# Designing a minibinder against a bacterial carrier domain

The surface this binder covers is a mostly helical face of a carrier domain-containing protein from Pseudomonadota. It mixes aliphatic and aromatic side chains with acidic residues and small polar ones.

Target sequence: MYISVIEKIFKDVMYISEDTKIDVNKSLFLDYDMTSIDFIDFSFELKKNLNIDITPDTLWPINKMATLEENYSFKDKKWTHEGIFRLNRQLKFSDKVVINDSKIEFKELYKYFTIYYINQKLIHSLQNSE

The starting design, an 87-residue helical minibinder: SSNREEKIRLTKELIATLKKTADPAKLEEALQDFLRLAPEIEKVEDELLIYTVKFAIGAMKVFGGIAEIERDKTIARLEQYLKEVQS

A model of the two together, with the target as the first chain:
Amino acid sequence: MYISVIEKIFKDVMYISEDTKIDVNKSLFLDYDMTSIDFIDFSFELKKNLNIDITPDTLWPINKMATLEENYSFKDKKWTHEGIFRLNRQLKFSDKVVINDSKIEFKELYKYFTIYYINQKLIHSLQNSE
Amino acid sequence: SSNREEKIRLTKELIATLKKTADPAKLEEALQDFLRLAPEIEKVEDELLIYTVKFAIGAMKVFGGIAEIERDKTIARLEQYLKEVQS
Repeated sequence: MYISVIEKIFKDVMYISEDTKIDVNKSLFLDYDMTSIDFIDFSFELKKNLNIDITPDTLWPINKMATLEENYSFKDKKWTHEGIFRLNRQLKFSDKVVINDSKIEFKELYKYFTIYYINQKLIHSLQNSE
Repeated sequence: SSNREEKIRLTKELIATLKKTADPAKLEEALQDFLRLAPEIEKVEDELLIYTVKFAIGAMKVFGGIAEIERDKTIARLEQYLKEVQS
């Protein structure tokens, strides 16, 4: 269980007061205004503080899937069949998300990047690497 | 030594391009050139820079541009890297 440590690191990166309550089910991108740069900083602070082997691409692979895989997951502004399958595998850590729309916008995907998602992904990653 | 000089050159070119133009194709080309001569990862700041560049490439490909605040932060990280390579 990593909720408290994730929350603390997020607040530190975003310069949010420790007294501010963070909703573990709200989007860090959309509801708390985290930019891509903040996300990168946050990812590395998680790696450092938890002494785990994560990267921005393993924590939230959506950018890599859309831009760096030569149309495997994303082509012509649409998610491929493989892309939809992979999105659903990633977003199950955000609790029962089912994506059926190949034209789903990135902003809609950002809704699922939450402290809850991160906690579930870290639990899964550490259990499998042990 | 020649690799160090090329790192300096590409870093300076990328900074200049980020300051001078909003053209996504030119920005992406400069970002890709820098990434191909990627700095060796000796510390966490090197990894931060690499991912900053990767996400800027993503912004060019997906959104056709980069937000001003992200552009400014990218420039700041490149300037710090340039200072370190030159020292």

All structures and binding effects here come from computation, not from measurement. Each candidate is built on the best design so far, called the parent sequence, and compared with it. Edits always refer to binder residues. The starting design cannot be placed reliably on the target, so its contacts are unknown.

## Candidate 1: E47L/K73E

Binder E47, in helix 3, becomes hydrophobic, and K73, in helix 4, reverses its charge. Relative to the parent sequence, E47L/K73E weakens the predicted association. The placement remains uncertain, so no contacts explain the result.

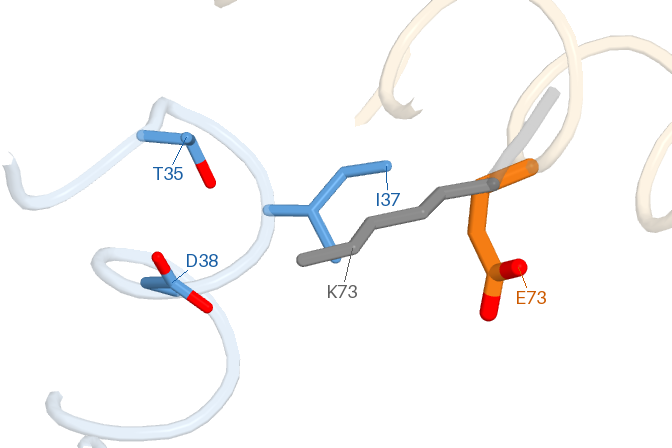
K73E near target T35, I37 and D38, with the old side chain gray, the new one orange and target residues blue. Dashes in these pictures mark polar contacts in a single prediction; only those that persist from model to model count as bonds in the text.

## Candidate 2: E47M/R77K

Binder E47 becomes a flexible, nonpolar methionine, while R77 in helix 4 keeps its charge as lysine. The binder bearing E47M/R77K is predicted to stick less well than the parent sequence. Again there is no dependable model from which to read a cause.

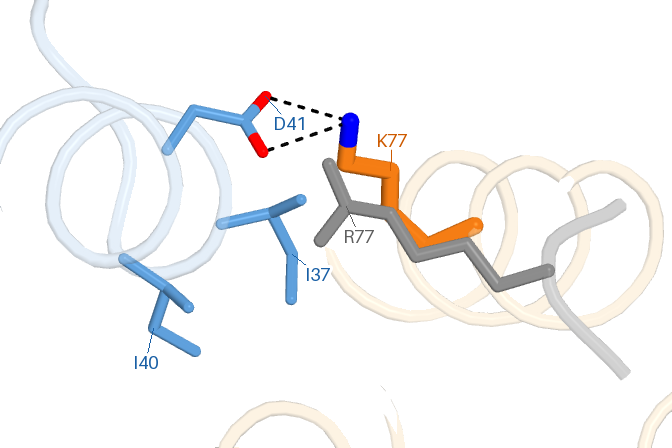
R77K with target I37, I40 and D41.

## Candidate 3: E47W/Y51K

These edits put an aromatic ring at binder position 47 and remove one a helical turn away. When E47W/Y51K is introduced, the modelled complex is weaker. Its geometry is still unresolved, and the two effects cannot be separated.

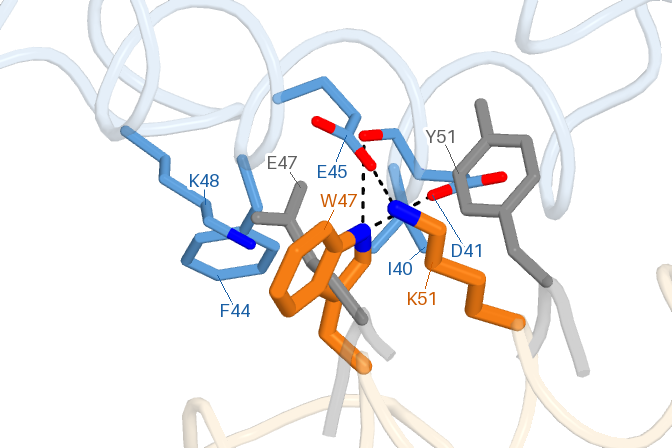
E47W/Y51K with target I40, D41, F44, E45 and K48, the old binder overlaid on the new pose.

## Candidate 4: E70N

Binder E70 in helix 4, with no known partners, becomes shorter and neutral. It would seem that E70N leaves predicted affinity higher, and it enters the parent sequence.

A credible complex now emerges, in which N70 hydrogen-bonds to target S36 and rests against target I37. An amide suits a serine hydroxyl, and shedding a negative charge near an acidic surface may help in this sequence.

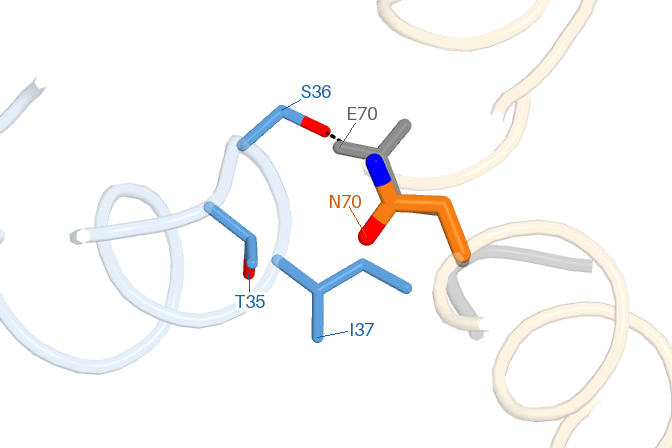
E70N with target T35, S36 and I37.

## Candidate 5: V44W

Binder V44, in helix 2, only grazes target F44. Relative to the parent sequence, V44W weakens the computed association.

The binder loses its defined placement. Tryptophan might have been expected to reach the target's ring, but it may be too bulky to fit here.

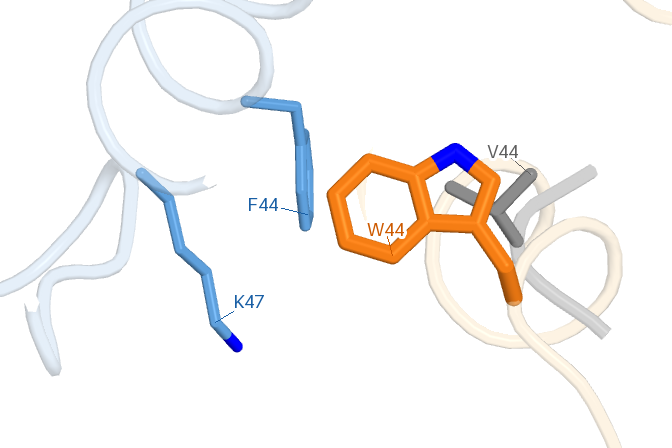
V44W with target F44 and K47.

## Candidate 6: F55N/K61N

In helix 3, binder F55 nestles among target S36, F39, I40, P56 and N63, while K61 lies against target T67. The binder bearing F55N/K61N is expected to stick less well than the parent sequence.

No reliable arrangement survives. Replacing a ring with a small amide in largely nonpolar surroundings is a plausible cause, though K61N may contribute.

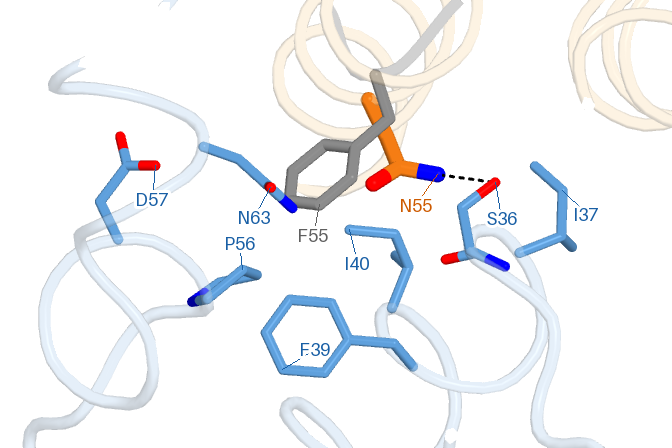
F55N with target S36, I37, F39, I40, P56, D57 and N63.

## Candidate 7: F55E

Here binder F55 alone changes, trading the ring that touches target F39, I40 and P56 for a carboxylate. When F55E is introduced, the predicted complex is much weaker.

The docking becomes uncertain, and this time a single edit is responsible. Glutamate probably both forfeits hydrophobic packing and brings a charge into a poorly solvated pocket.

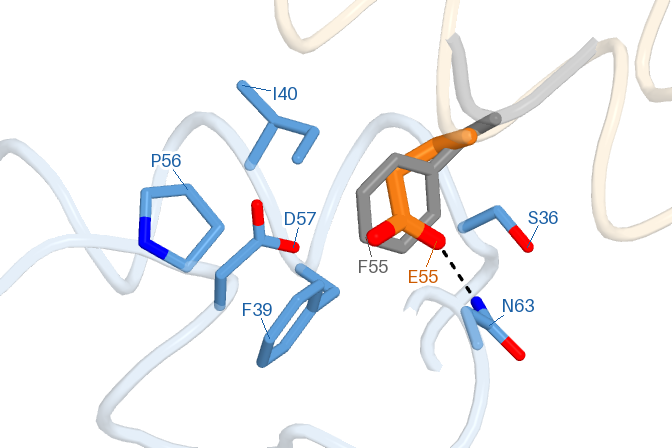
F55E with target S36, F39, I40, P56, D57 and N63.

## Candidate 8: F55T/T74S

Binder F55 gives way to threonine in the same pocket, and T74, which just brushes target I37, loses a methyl group. It would seem that F55T/T74S leaves computed affinity lower.

The model no longer settles on a position. Threonine is probably too small to replace the ring, although T74S is not tested alone.

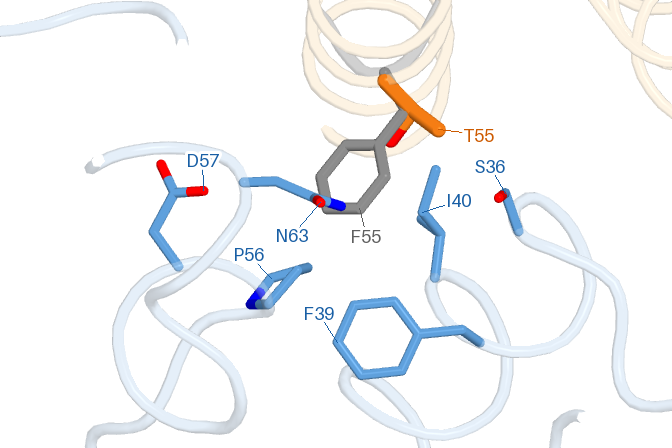
F55T with target S36, F39, I40, P56, D57 and N63.

## Candidate 9: F55L/F63Y

The pocket residue F55 stays hydrophobic as leucine. Binder F63, which leans on target F106 and Y110, gains a hydroxyl. Relative to the parent sequence, F55L/F63Y weakens the predicted association.

Even these conservative edits leave the placement unclear. Taken together, the position 55 variants suggest that the ring's size and shape matter as well as its hydrophobicity, but F63Y could account for this particular loss.

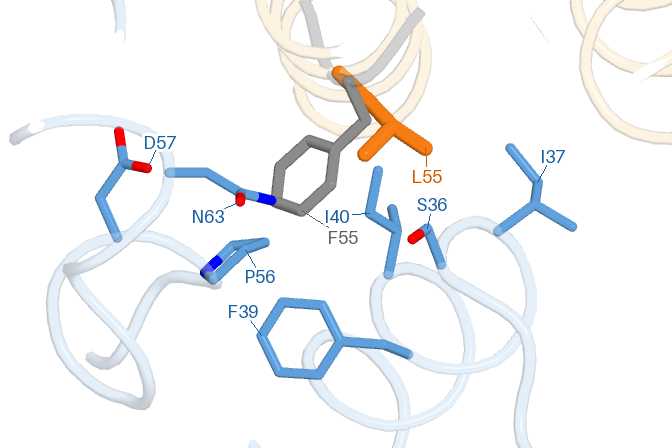
F55L with target S36, I37, F39, I40, P56, D57 and N63.

## Candidate 10: L48V/R77Q

Binder L48 sits against target I40 and F44, and R77 forms a salt bridge with target D41. The binder bearing L48V/R77Q is predicted to stick far less well than the parent sequence.

The complex is no longer well defined. Valine has less reach than leucine, and glutamine cannot form an ion pair, so either edit or both could be responsible.

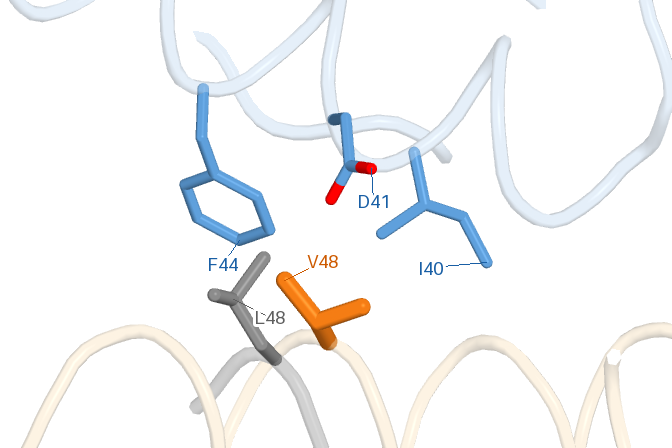
L48V with target I40, D41 and F44.

## Candidate 11: V62F/K73R

Binder V62 touches target F106, while K73 lies along target I37 and pairs with target D38. When V62F/K73R is introduced, the modelled complex is much tighter, and both edits are carried forward.

F62 spreads across target A66, T67, F74 and F106. R73 keeps the lysine's contacts and adds a salt bridge to target D41. Elsewhere, binder Y51 reaches target T55, binder K54 makes a backbone hydrogen bond with target N63, and binder F63 meets target K107. The ring likely fills space that valine leaves open, while the broad guanidinium group can span neighboring carboxylates. Their separate shares are unknown.

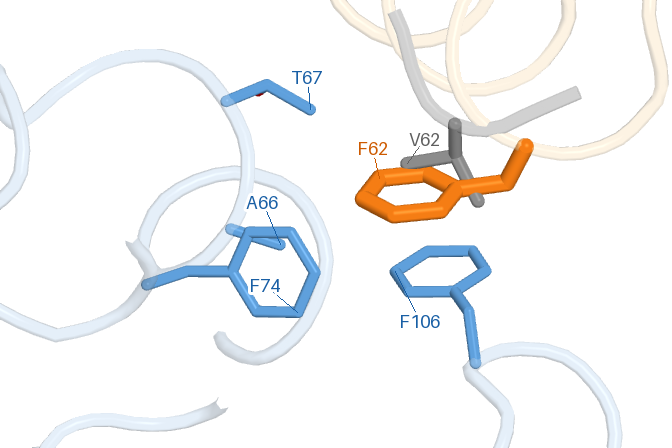
V62F with target A66, T67, F74 and F106.

## Candidate 12: F62T/N70H

Binder F62 covers the patch from target A66 and T67 to F74 and F106. Binder N70 now hydrogen-bonds to target T35 and S36 and touches target I37. It would seem that F62T/N70H leaves predicted affinity lower.

T62 retains only target F106, and H70 merely skims target S36 and I37. Binder F63 loses target F106 and K107, and the K54 backbone bond disappears. A new salt bridge from binder E47 to target K47 apparently cannot offset the lost packing and hydrogen bonds.

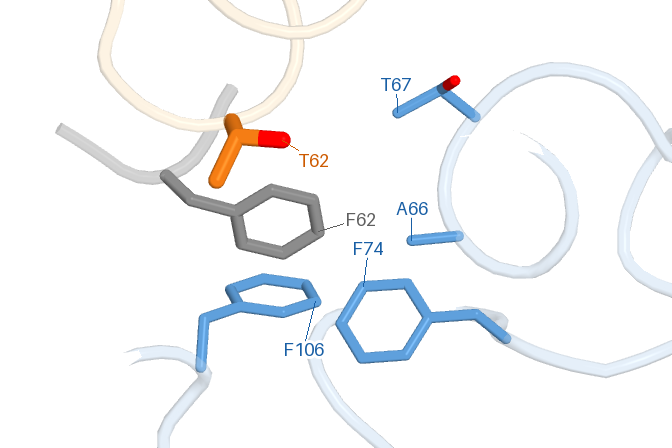
F62T with target A66, T67, F74 and F106.

## Candidate 13: L35P/N70E

Binder L35, in helix 2, has only glancing contact with target L68. N70, bonded to target T35 and S36, returns to its original glutamate. Relative to the parent sequence, L35P/N70E strengthens the computed association, and both edits are kept.

P35 makes no lasting target contact. E70 rests on target T35 and hydrogen-bonds to target S36, including its backbone. Binder K61 gains a salt bridge to the target's own E70, and binder R73 and T74 settle against target T35 and I37, respectively. Binder L48 and T52 lose target F44 and I37, respectively, and the K54 backbone bond goes.

A carboxylate is a good acceptor for a backbone NH, yet removing this glutamate helped in candidate 4. Its value may depend on the edits made since, or the proline may supply the gain indirectly.

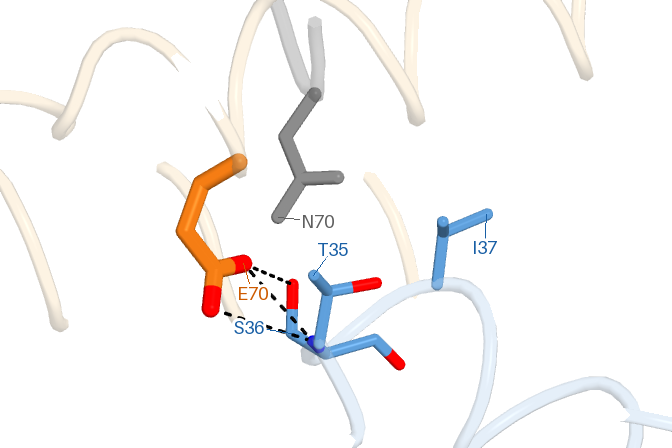
N70E with target T35, S36 and I37.

## Candidate 14: E70D/T74P

Binder E70, bonded to target S36, is shortened by one methylene, and T74, against target I37, becomes proline. The binder bearing E70D/T74P is expected to stick far less well than the parent sequence.

The binder can no longer be positioned with confidence. Proline may distort helix 4, and aspartate may miss the glutamate's hydrogen bonds, though length alone is a doubtful explanation because the equally short asparagine reaches target S36.

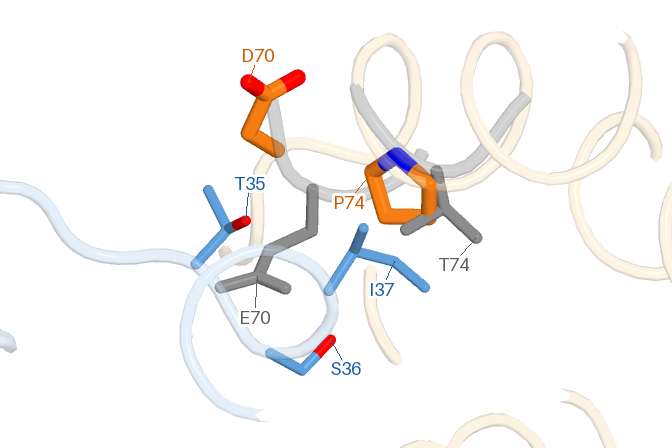
E70D/T74P with target T35, S36 and I37.

## Candidate 15: E47L/E70F

Binder E47 lies against target F44, and binder E70 engages target T35 and S36. Both become hydrophobic. When E47L/E70F is introduced, the predicted complex is much weaker.

No trustworthy geometry remains. Phenylalanine cannot replace the hydrogen bonds to target S36, but E47L also appears in the unfavorable candidate 1 and may share the blame.

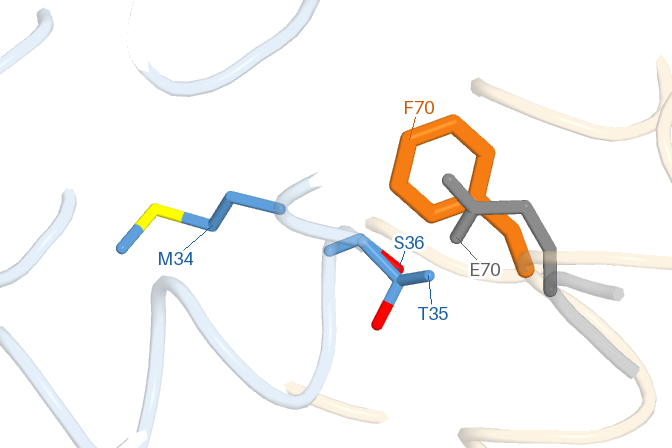
E70F with target M34, T35 and S36, the variant overlaid on the earlier design's pose.

## Candidate 16: G58F

Binder G58, in helix 3, makes only faint contact with target N63. It would seem that G58F leaves modelled affinity higher, and it joins the parent sequence.

F58 presses against target N63, T67 and F106, while binder F55 gives up its contact with target N63. The new ring probably fills a gap between binder F55 and F62. Replacing glycine may also steady the helix.

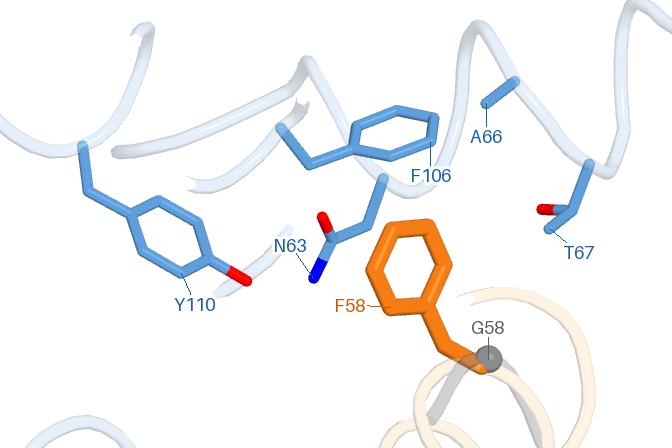
G58F with target N63, A66, T67, F106 and Y110.

## Candidate 17: Y51L/F62M

Binder Y51 contacts target I40, F44, T55, P56 and D57, and hydrogen-bonds to target T55. Binder F62 covers target A66, T67, F74 and F106. Relative to the parent sequence, Y51L/F62M weakens the predicted association.

L51 keeps only target I40, F44 and P56, and M62 only target F74. Binder F55 loses target P56 and binder F63 loses target K107, although binder I69 gains target T35. Nonaromatic side chains seem unable to cover the same area, and leucine cannot supply the hydrogen bond.

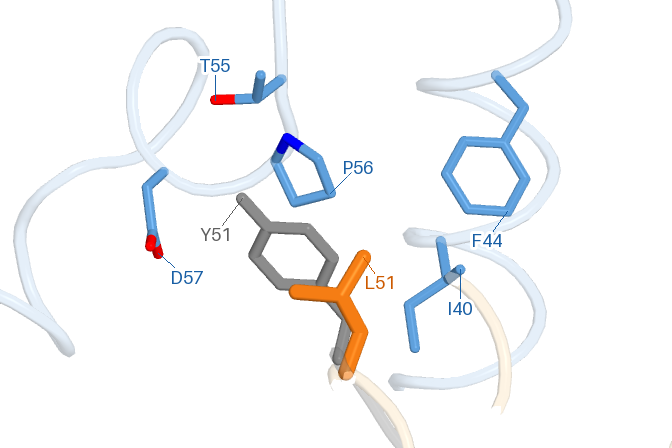
Y51L with target I40, F44, T55, P56 and D57.

## What this target wants from a binder

The best design is candidate 16, which carries L35P/G58F/V62F/K73R relative to the start. It has a confidently modelled interface and is predicted to bind far better than the starting design.

Final sequence: SSNREEKIRLTKELIATLKKTADPAKLEEALQDFPRLAPEIEKVEDELLIYTVKFAIFAMKFFGGIAEIERDRTIARLEQYLKEVQS

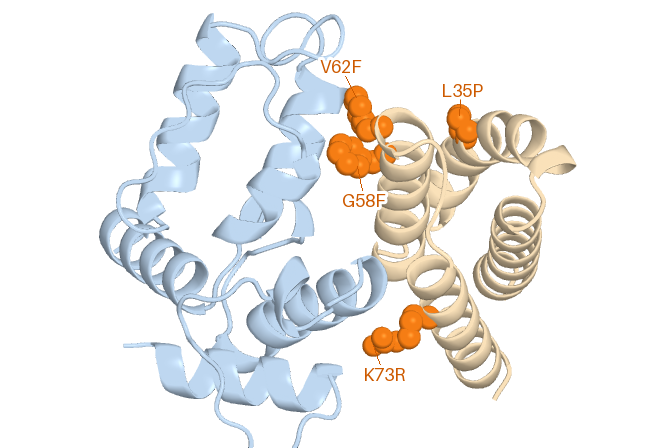
The final complex, with the target pale blue, the binder pale orange and side chains that differ from the start as orange spheres.

The predictions favor an aromatic stripe along binder helix 3. Y51 combines packing near target I40, F44 and P56 with a hydrogen bond to target T55. F55 occupies the pocket by target F39, I40 and P56. F58 and F62 cover the area around target T67 and F106, and F63 extends to target Y110. Single edits support phenylalanine at 55 and 58, while the evidence for the other rings comes from paired edits. Alongside them, binder K54 and K61 pair with target D57 and E70.

On helix 4, the predictions favor polar complementarity. Binder position 70 suits a hydrogen-bond partner for target S36, either glutamate or asparagine depending on context. Binder R73 and R77 meet target D38 and D41, while binder T74 rests on target I37.

The models disfavor shrinking the aromatic residues, placing a negative charge at binder position 55, and putting tryptophan at 44. Candidates that remove the positive charge at 73 or 77, make 47 or 70 hydrophobic, or put proline at 74 also fare worse, although each includes a second edit.